Biochemist: The target is a GST N-terminal domain-containing protein from Grimontia sp. AD028: MNKIFKNAGLMPSKTIHTKKGRSMPELNAHNLYHKNYCPFCLKVRAALKMMNLDVALVDVGADREAYQELVTEGGRGMVPCLRIEHDDGTVEWMYESDDIIEYFEENFAK

The starting nanobody, numbered sequentially along its chain, is: QVQLQESGGGLVQAGGSLRLSCAASGNTRSLVVMGWYRQAPGKEREFVAAIFKDGEAHYADSVKGRFTISRDNAKNTVYLQMNSLKPEDTAVYYCASILYDYWGQGTQVTVSS

Structural biologist: All structures and binding effects here are computed, and would need confirming by experiment.

Biochemist: What is the verdict on the first round, serine in place of Tyr59 in the binder's CDR2?

Structural biologist: Predicted to be beneficial, so it becomes the current lead. Both side chains only graze the target's Tyr37, and the binder's neighbouring His58 loses its backbone hydrogen bond to the target's Asn36 and its contact with Leu42. The contacts don't explain the gain.

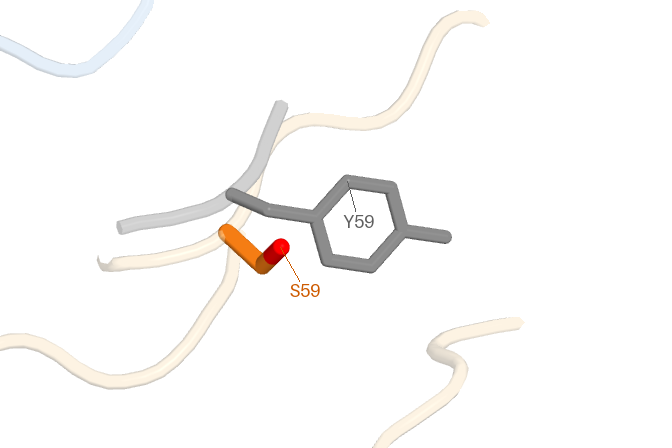
Serine in place of Tyr59, old side chain gray and new orange; target residues, blue in the close-ups, are too distant to appear here. These views use one predicted model apiece and draw its polar contacts as dashes; only those that persist from model to model count as bonds in the text.

Biochemist: Does glutamine in place of Phe52, also in CDR2, make a better or a worse binder?

Structural biologist: A far worse one, by prediction. Phenylalanine lies against the target's Leu42, Arg45 and Lys49, whose long stems offer greasy surface despite their charged tips. With glutamine, no reliable binding arrangement emerges; a polar amide probably suits that patch poorly.

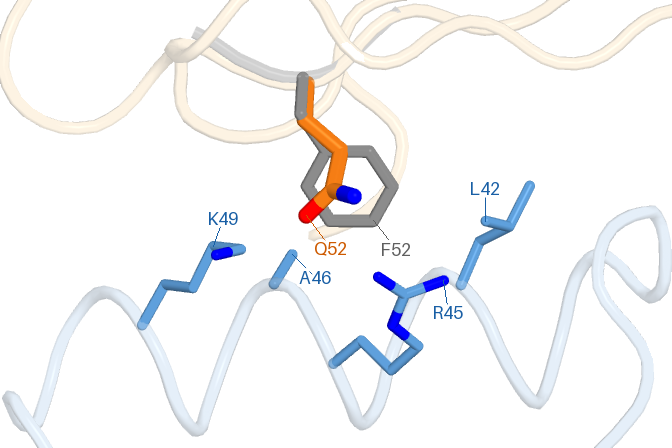
Glutamine in place of Phe52, overlaid on the earlier pose, with target Leu42, Arg45, Ala46 and Lys49.

Biochemist: Is the binder improved by leucine in place of Val33, in CDR1?

Structural biologist: Greatly, the predictions say, and it joins Ser59 in the current lead. Valine touches the target's Ala46; leucine also reaches Leu42, plausibly filling space against the helix. The binder's Phe52 gains Ala46 and its His58 recovers the lost contacts, although its Ile98 lets go of Leu42.

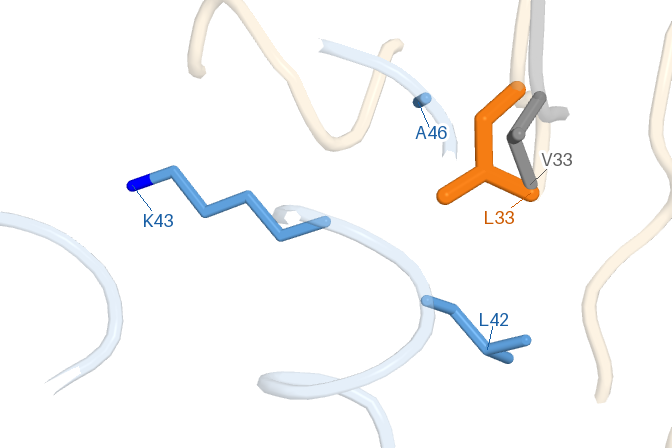
Leucine in place of Val33, with target Leu42, Lys43 and Ala46.

Biochemist: Should aspartate in place of Leu99, in CDR3, be carried forward?

Structural biologist: No; it is expected to undermine binding badly. Leucine covers the target's Lys43, Ala46 and Ala47, whereas aspartate keeps only Ala46. A charge beside alanine methyl groups is probably costly, even though the binder's Asp54 gains a salt bridge to the target's Lys49.

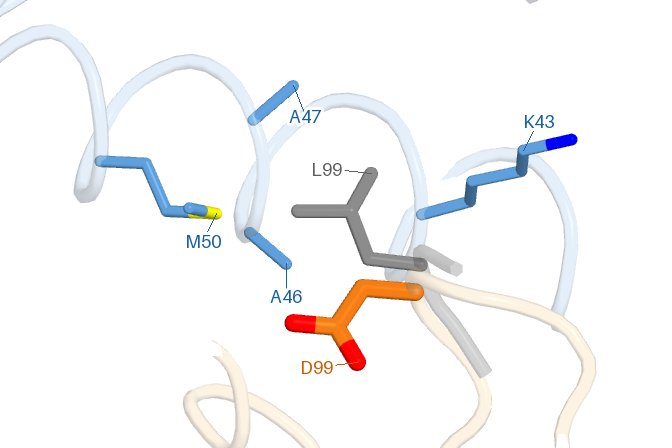
Aspartate in place of Leu99, with target Lys43, Ala46, Ala47 and Met50.

Biochemist: With asparagine in place of Arg29, in CDR1, does it bind less or more avidly than the current lead?

Structural biologist: About equally in the model, so arginine stays. It rests against the target's Met50, which the shorter asparagine only brushes. That contact seems to matter little in this design.

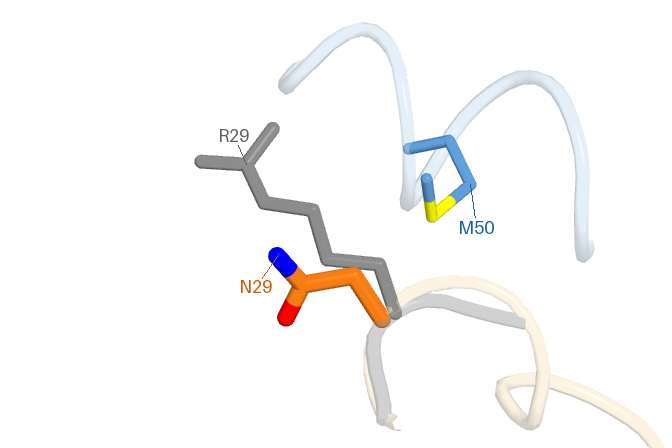
Asparagine in place of Arg29, with target Met50.

Biochemist: Is binding lower or higher with leucine in place of Ile98, in the binder's CDR3?

Structural biologist: Neither; predicted binding is essentially the same, and isoleucine stays. It skims the target's Lys43, while leucine skims Pro39 too, and the salt bridge from binder Asp54 to target Lys49 appears. These similarly sized side chains seem interchangeable at the interface's edge.

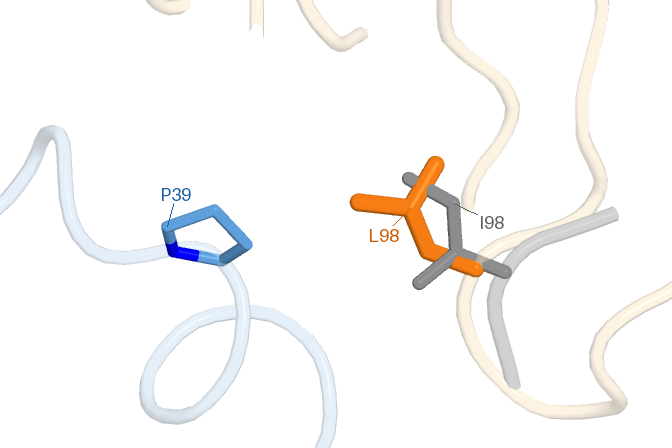
Leucine in place of Ile98, with target Pro39.

Biochemist: And the verdict on valine in place of Tyr100, in CDR3?

Structural biologist: Beneficial by prediction, and it joins Ser59 and Leu33 in the current lead. Tyrosine hardly meets the target's Met50, and valine makes no lasting contact. Elsewhere, the binder's Thr28 settles against Met50, and its Arg29 and Asp101 form salt bridges with the target's Glu105 and Lys43, while its Val32 leaves Ala46. Removing the ring may let the loops seat better.

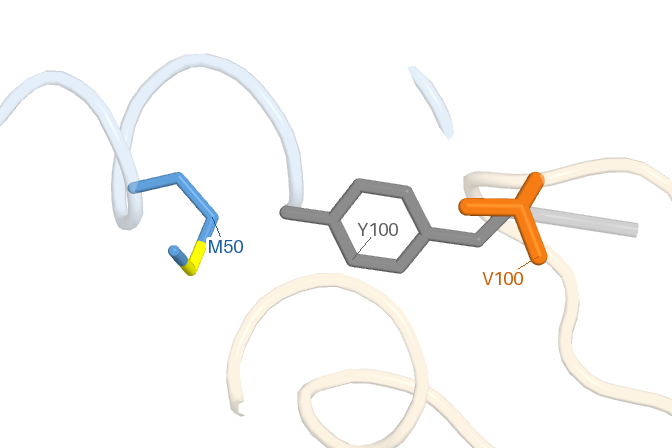
Valine in place of Tyr100, with target Met50.

Biochemist: Would tryptophan in place of Glu56, in CDR2, give a better or a worse binder?

Structural biologist: A much worse one, as modelled. Glutamate forms a salt bridge with the target's Arg45, and the tryptophan variant has no dependable placement. A bulky, neutral ring presumably cannot replace that charge pairing.

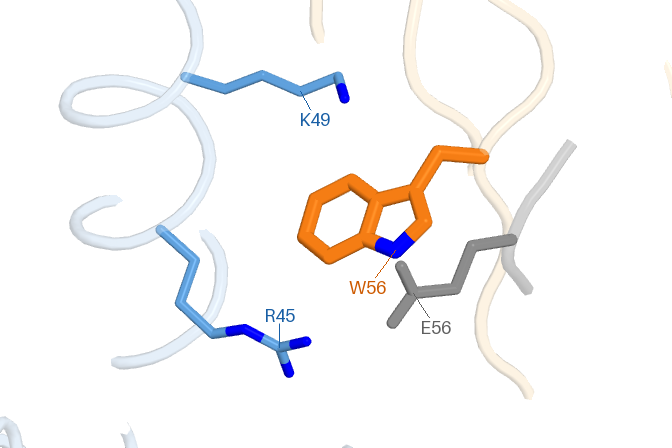
Tryptophan in place of Glu56, with target Arg45 and Lys49.

Biochemist: Does leucine in place of Phe52 improve the binder?

Structural biologist: It appears not; predicted binding worsens sharply. Phenylalanine spans the target's Leu42, Arg45, Ala46 and Lys49, but leucine holds only Ala46 and Lys49. Taken with glutamine, this suggests that the site needs the ring's breadth as well as its hydrophobicity.

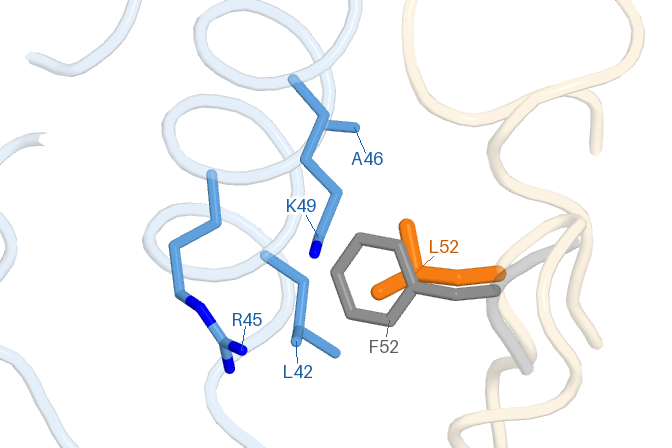
Leucine in place of Phe52, with target Leu42, Arg45, Ala46 and Lys49.

Biochemist: Should we adopt phenylalanine in place of the binder's Ile98?

Structural biologist: No; computed binding falls steeply. Either residue only grazes the target's Pro39 and Lys43, but the binder's Thr28 loses Met50 and its Arg29 loses Glu105, while its Val32 and framework Phe47 gain contacts. Since leucine is tolerated, the larger ring may be shifting the binder's seating.

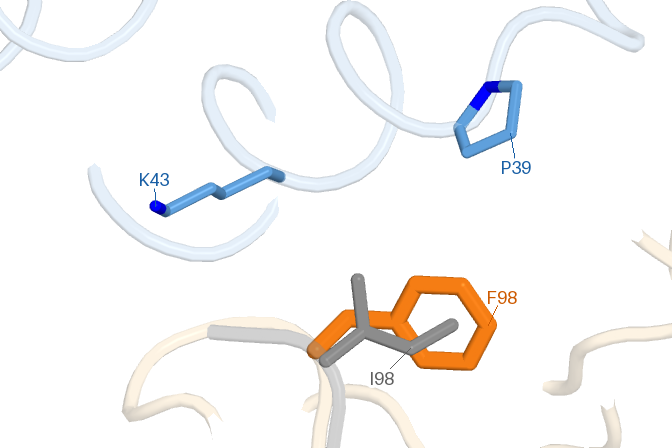
Phenylalanine in place of Ile98, with target Pro39 and Lys43.

Biochemist: Does the variant with arginine in place of Asp54, in CDR2, bind less or more avidly?

Structural biologist: Less avidly, the model says. Aspartate makes a salt bridge with the target's Lys49, whereas arginine finds no stable partner. Reversing the charge probably trades attraction for repulsion.

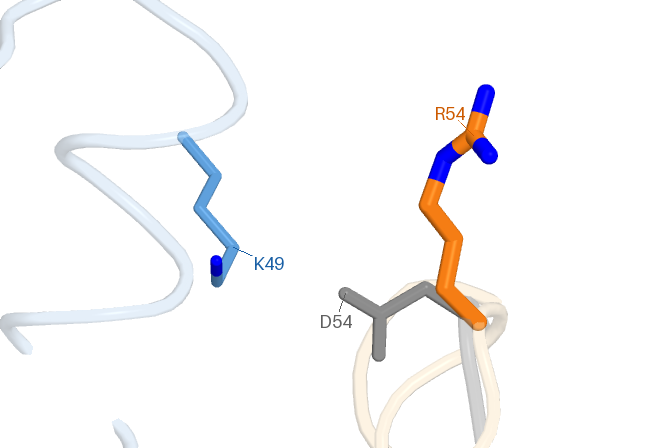
Arginine in place of Asp54, with target Lys49.

Biochemist: Is binding lower or higher with asparagine in place of His58, in CDR2?

Structural biologist: Far lower, by prediction. Both residues hydrogen-bond to the target's Asn36 backbone and touch Asn36 and Leu42, so the local contacts don't explain it. Farther off, the binder's Thr28, Arg29 and Phe47 lose Met50, Glu105 and Pro39 respectively. New contacts, including a salt bridge from binder Glu56 to target Lys49, apparently don't compensate.

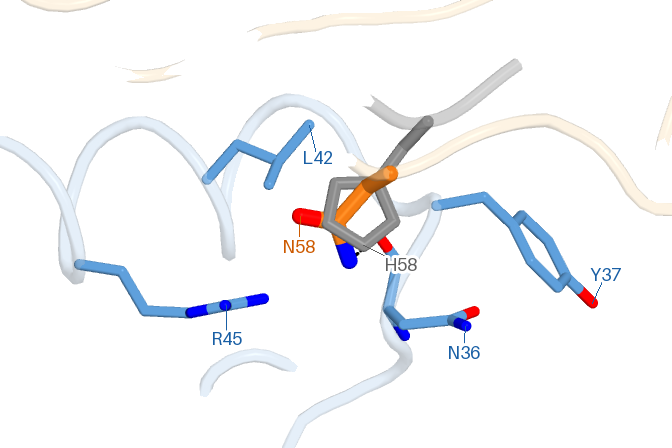
Asparagine in place of His58, with target Asn36, Tyr37, Leu42 and Arg45.

Biochemist: What is the verdict on tyrosine in place of Glu56?

Structural biologist: Predicted to be highly detrimental. The acid that pairs with the target's Arg45 is gone and, as with tryptophan, no trustworthy complex emerges. Lost charge, added bulk or both could be responsible.

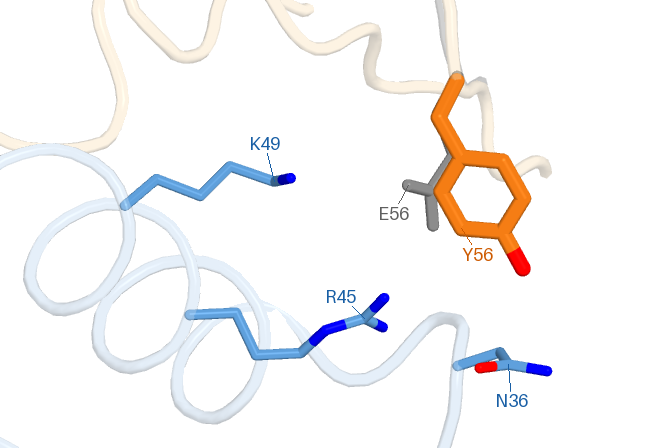
Tyrosine in place of Glu56, with target Asn36, Arg45 and Lys49.

Biochemist: Is the binder better or worse with isoleucine in place of Leu33?

Structural biologist: Much worse, as computed. Both touch the target's Leu42 and Ala46, yet the Met50 contact of binder Thr28 and the salt bridges of binder Arg29 and Asp101 vanish, while its Val32 and Phe47 gain contacts. Isoleucine branches next to the backbone, like valine, which may fit less well here.

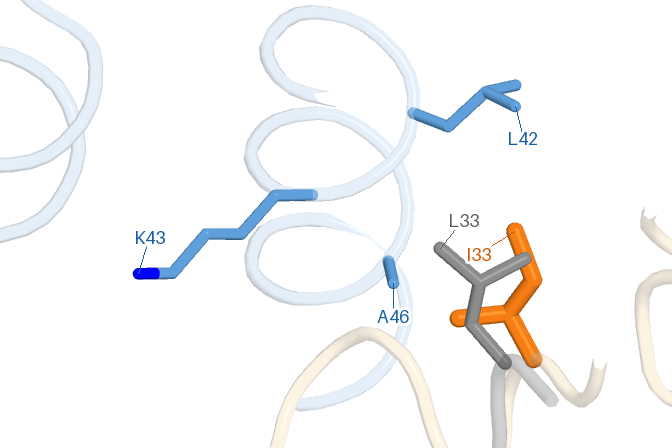
Isoleucine in place of Leu33, with target Leu42, Lys43 and Ala46.

Biochemist: Is it improved by methionine in place of Leu33?

Structural biologist: It appears not; modelled binding drops heavily. Methionine keeps the target's Leu42 and Ala46, but the binder's Thr28, Arg29 and Leu99 lose Met50, Glu105 and Ala46 respectively. Methionine is unbranched, so avoiding early branching isn't enough; leucine's particular shape seems to count.

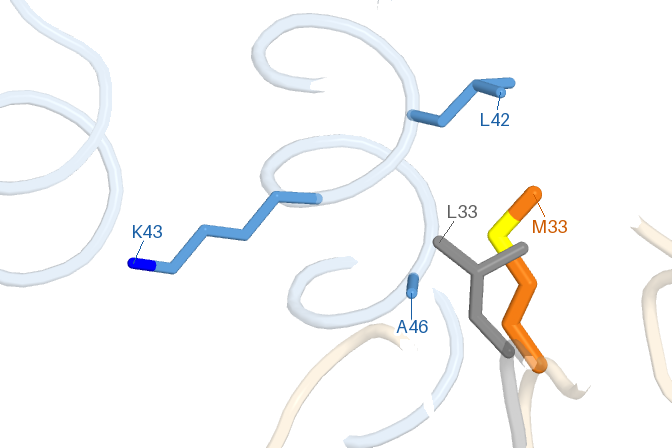
Methionine in place of Leu33, with target Leu42, Lys43 and Ala46.

Biochemist: Should tryptophan in place of His58 go into the design?

Structural biologist: No; it is predicted to undermine binding severely. Histidine fits between the target's Asn36 and Leu42, while the tryptophan variant cannot be placed with any certainty. The double ring may be too large.

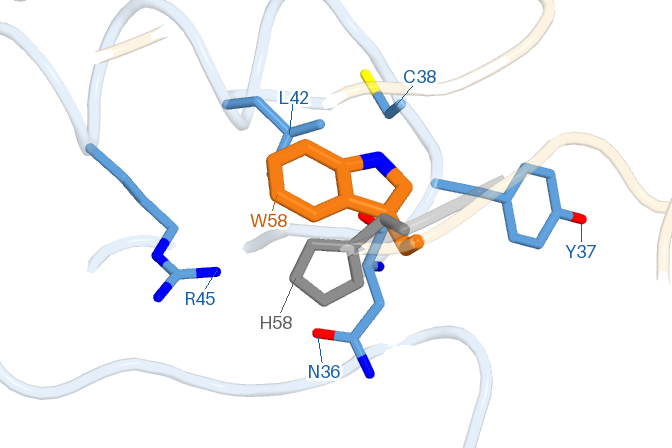
Tryptophan in place of His58, overlaid on the earlier pose, with target Asn36, Tyr37, Cys38, Leu42 and Arg45.

Biochemist: With tyrosine in place of Asp101, in CDR3, is binding less or more avid?

Structural biologist: Far less avid, in the predictions. Aspartate pairs with the target's Lys43, despite sitting near the like-charged target Asp98. Tyrosine removes that repulsion, lies against Lys43 and hydrogen-bonds to it, but the salt bridge seems to be worth more.

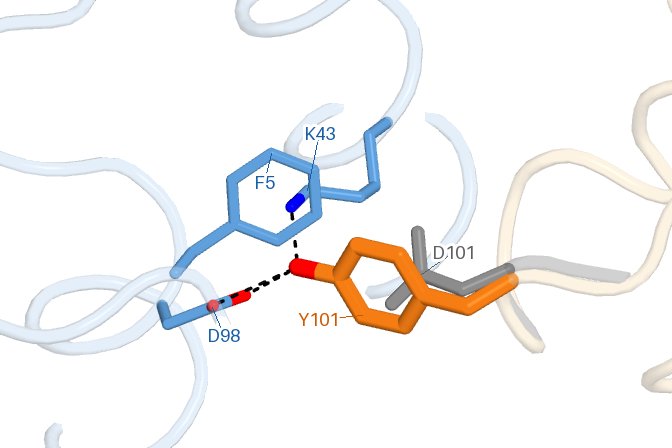
Tyrosine in place of Asp101, the earlier binder overlaid on the new pose, with target Phe5, Lys43 and Asp98.

Biochemist: Is binding lower or higher after putting phenylalanine in place of His58?

Structural biologist: Expected to be much lower. Phenylalanine touches the target's Tyr37 and Leu42, but its ring cannot hydrogen-bond to Asn36. The binder's Thr28, Arg29 and Leu33 also lose contacts, though its Asp54, Glu56 and Leu99 gain some. Since asparagine keeps the bond and still fares badly, histidine's shape and polarity probably matter together.

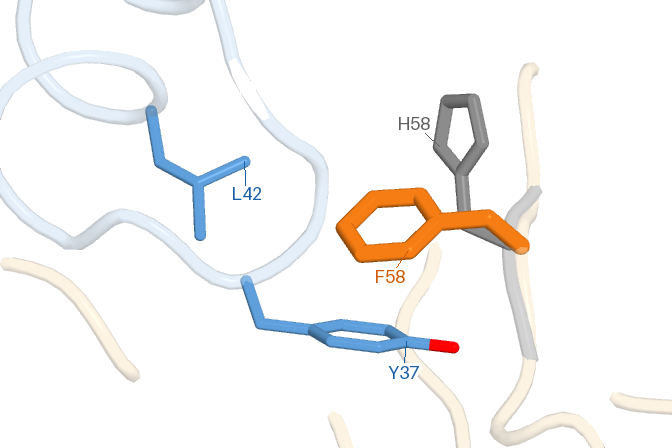
Phenylalanine in place of His58, the earlier binder overlaid on the new pose, with target Tyr37 and Leu42.

Biochemist: Which design comes out best overall?

Structural biologist: The one with serine in place of Tyr59, leucine in place of Val33 and valine in place of Tyr100. It is predicted to bind far better than the start, with a confidently modelled interface: QVQLQESGGGLVQAGGSLRLSCAASGNTRSLVLMGWYRQAPGKEREFVAAIFKDGEAHSADSVKGRFTISRDNAKNTVYLQMNSLKPEDTAVYYCASILVDYWGQGTQVTVSS

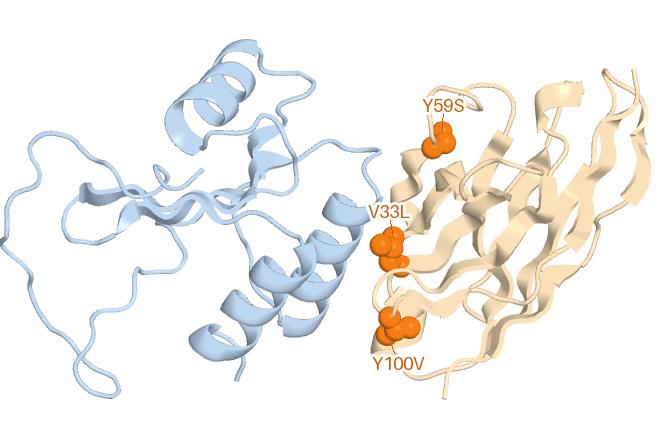
The final complex, target pale blue and binder pale orange, with the side chains that differ from the start as orange spheres.

Biochemist: So what does this target want from a binder?

Structural biologist: The predictions favor closely fitted hydrophobic side chains over the target's helix around Leu42, Ala46 and Ala47: leucine at binder positions 33 and 99, and phenylalanine at 52. Around that core, they favor acids facing the target's positive charges, with binder Asp54 meeting Lys49, Glu56 meeting Arg45 and Asp101 meeting Lys43. Histidine is preferred at binder position 58, against the target's Asn36 loop.

At the margins, the binder's Ser59 and Val100 do better than tyrosines, apparently indirectly. Its Thr28 and Arg29 reach the target's Met50 and Glu105, contacts that disappear in several variants predicted to be weaker.

The predictions argue against polar or charged residues in the core, replacing the acids with aromatics or a positive charge, and a bulky ring at binder position 98. Even conservative mutations at 33 and 52 are costly, so touching the same target residues is no guarantee of an equally good fit.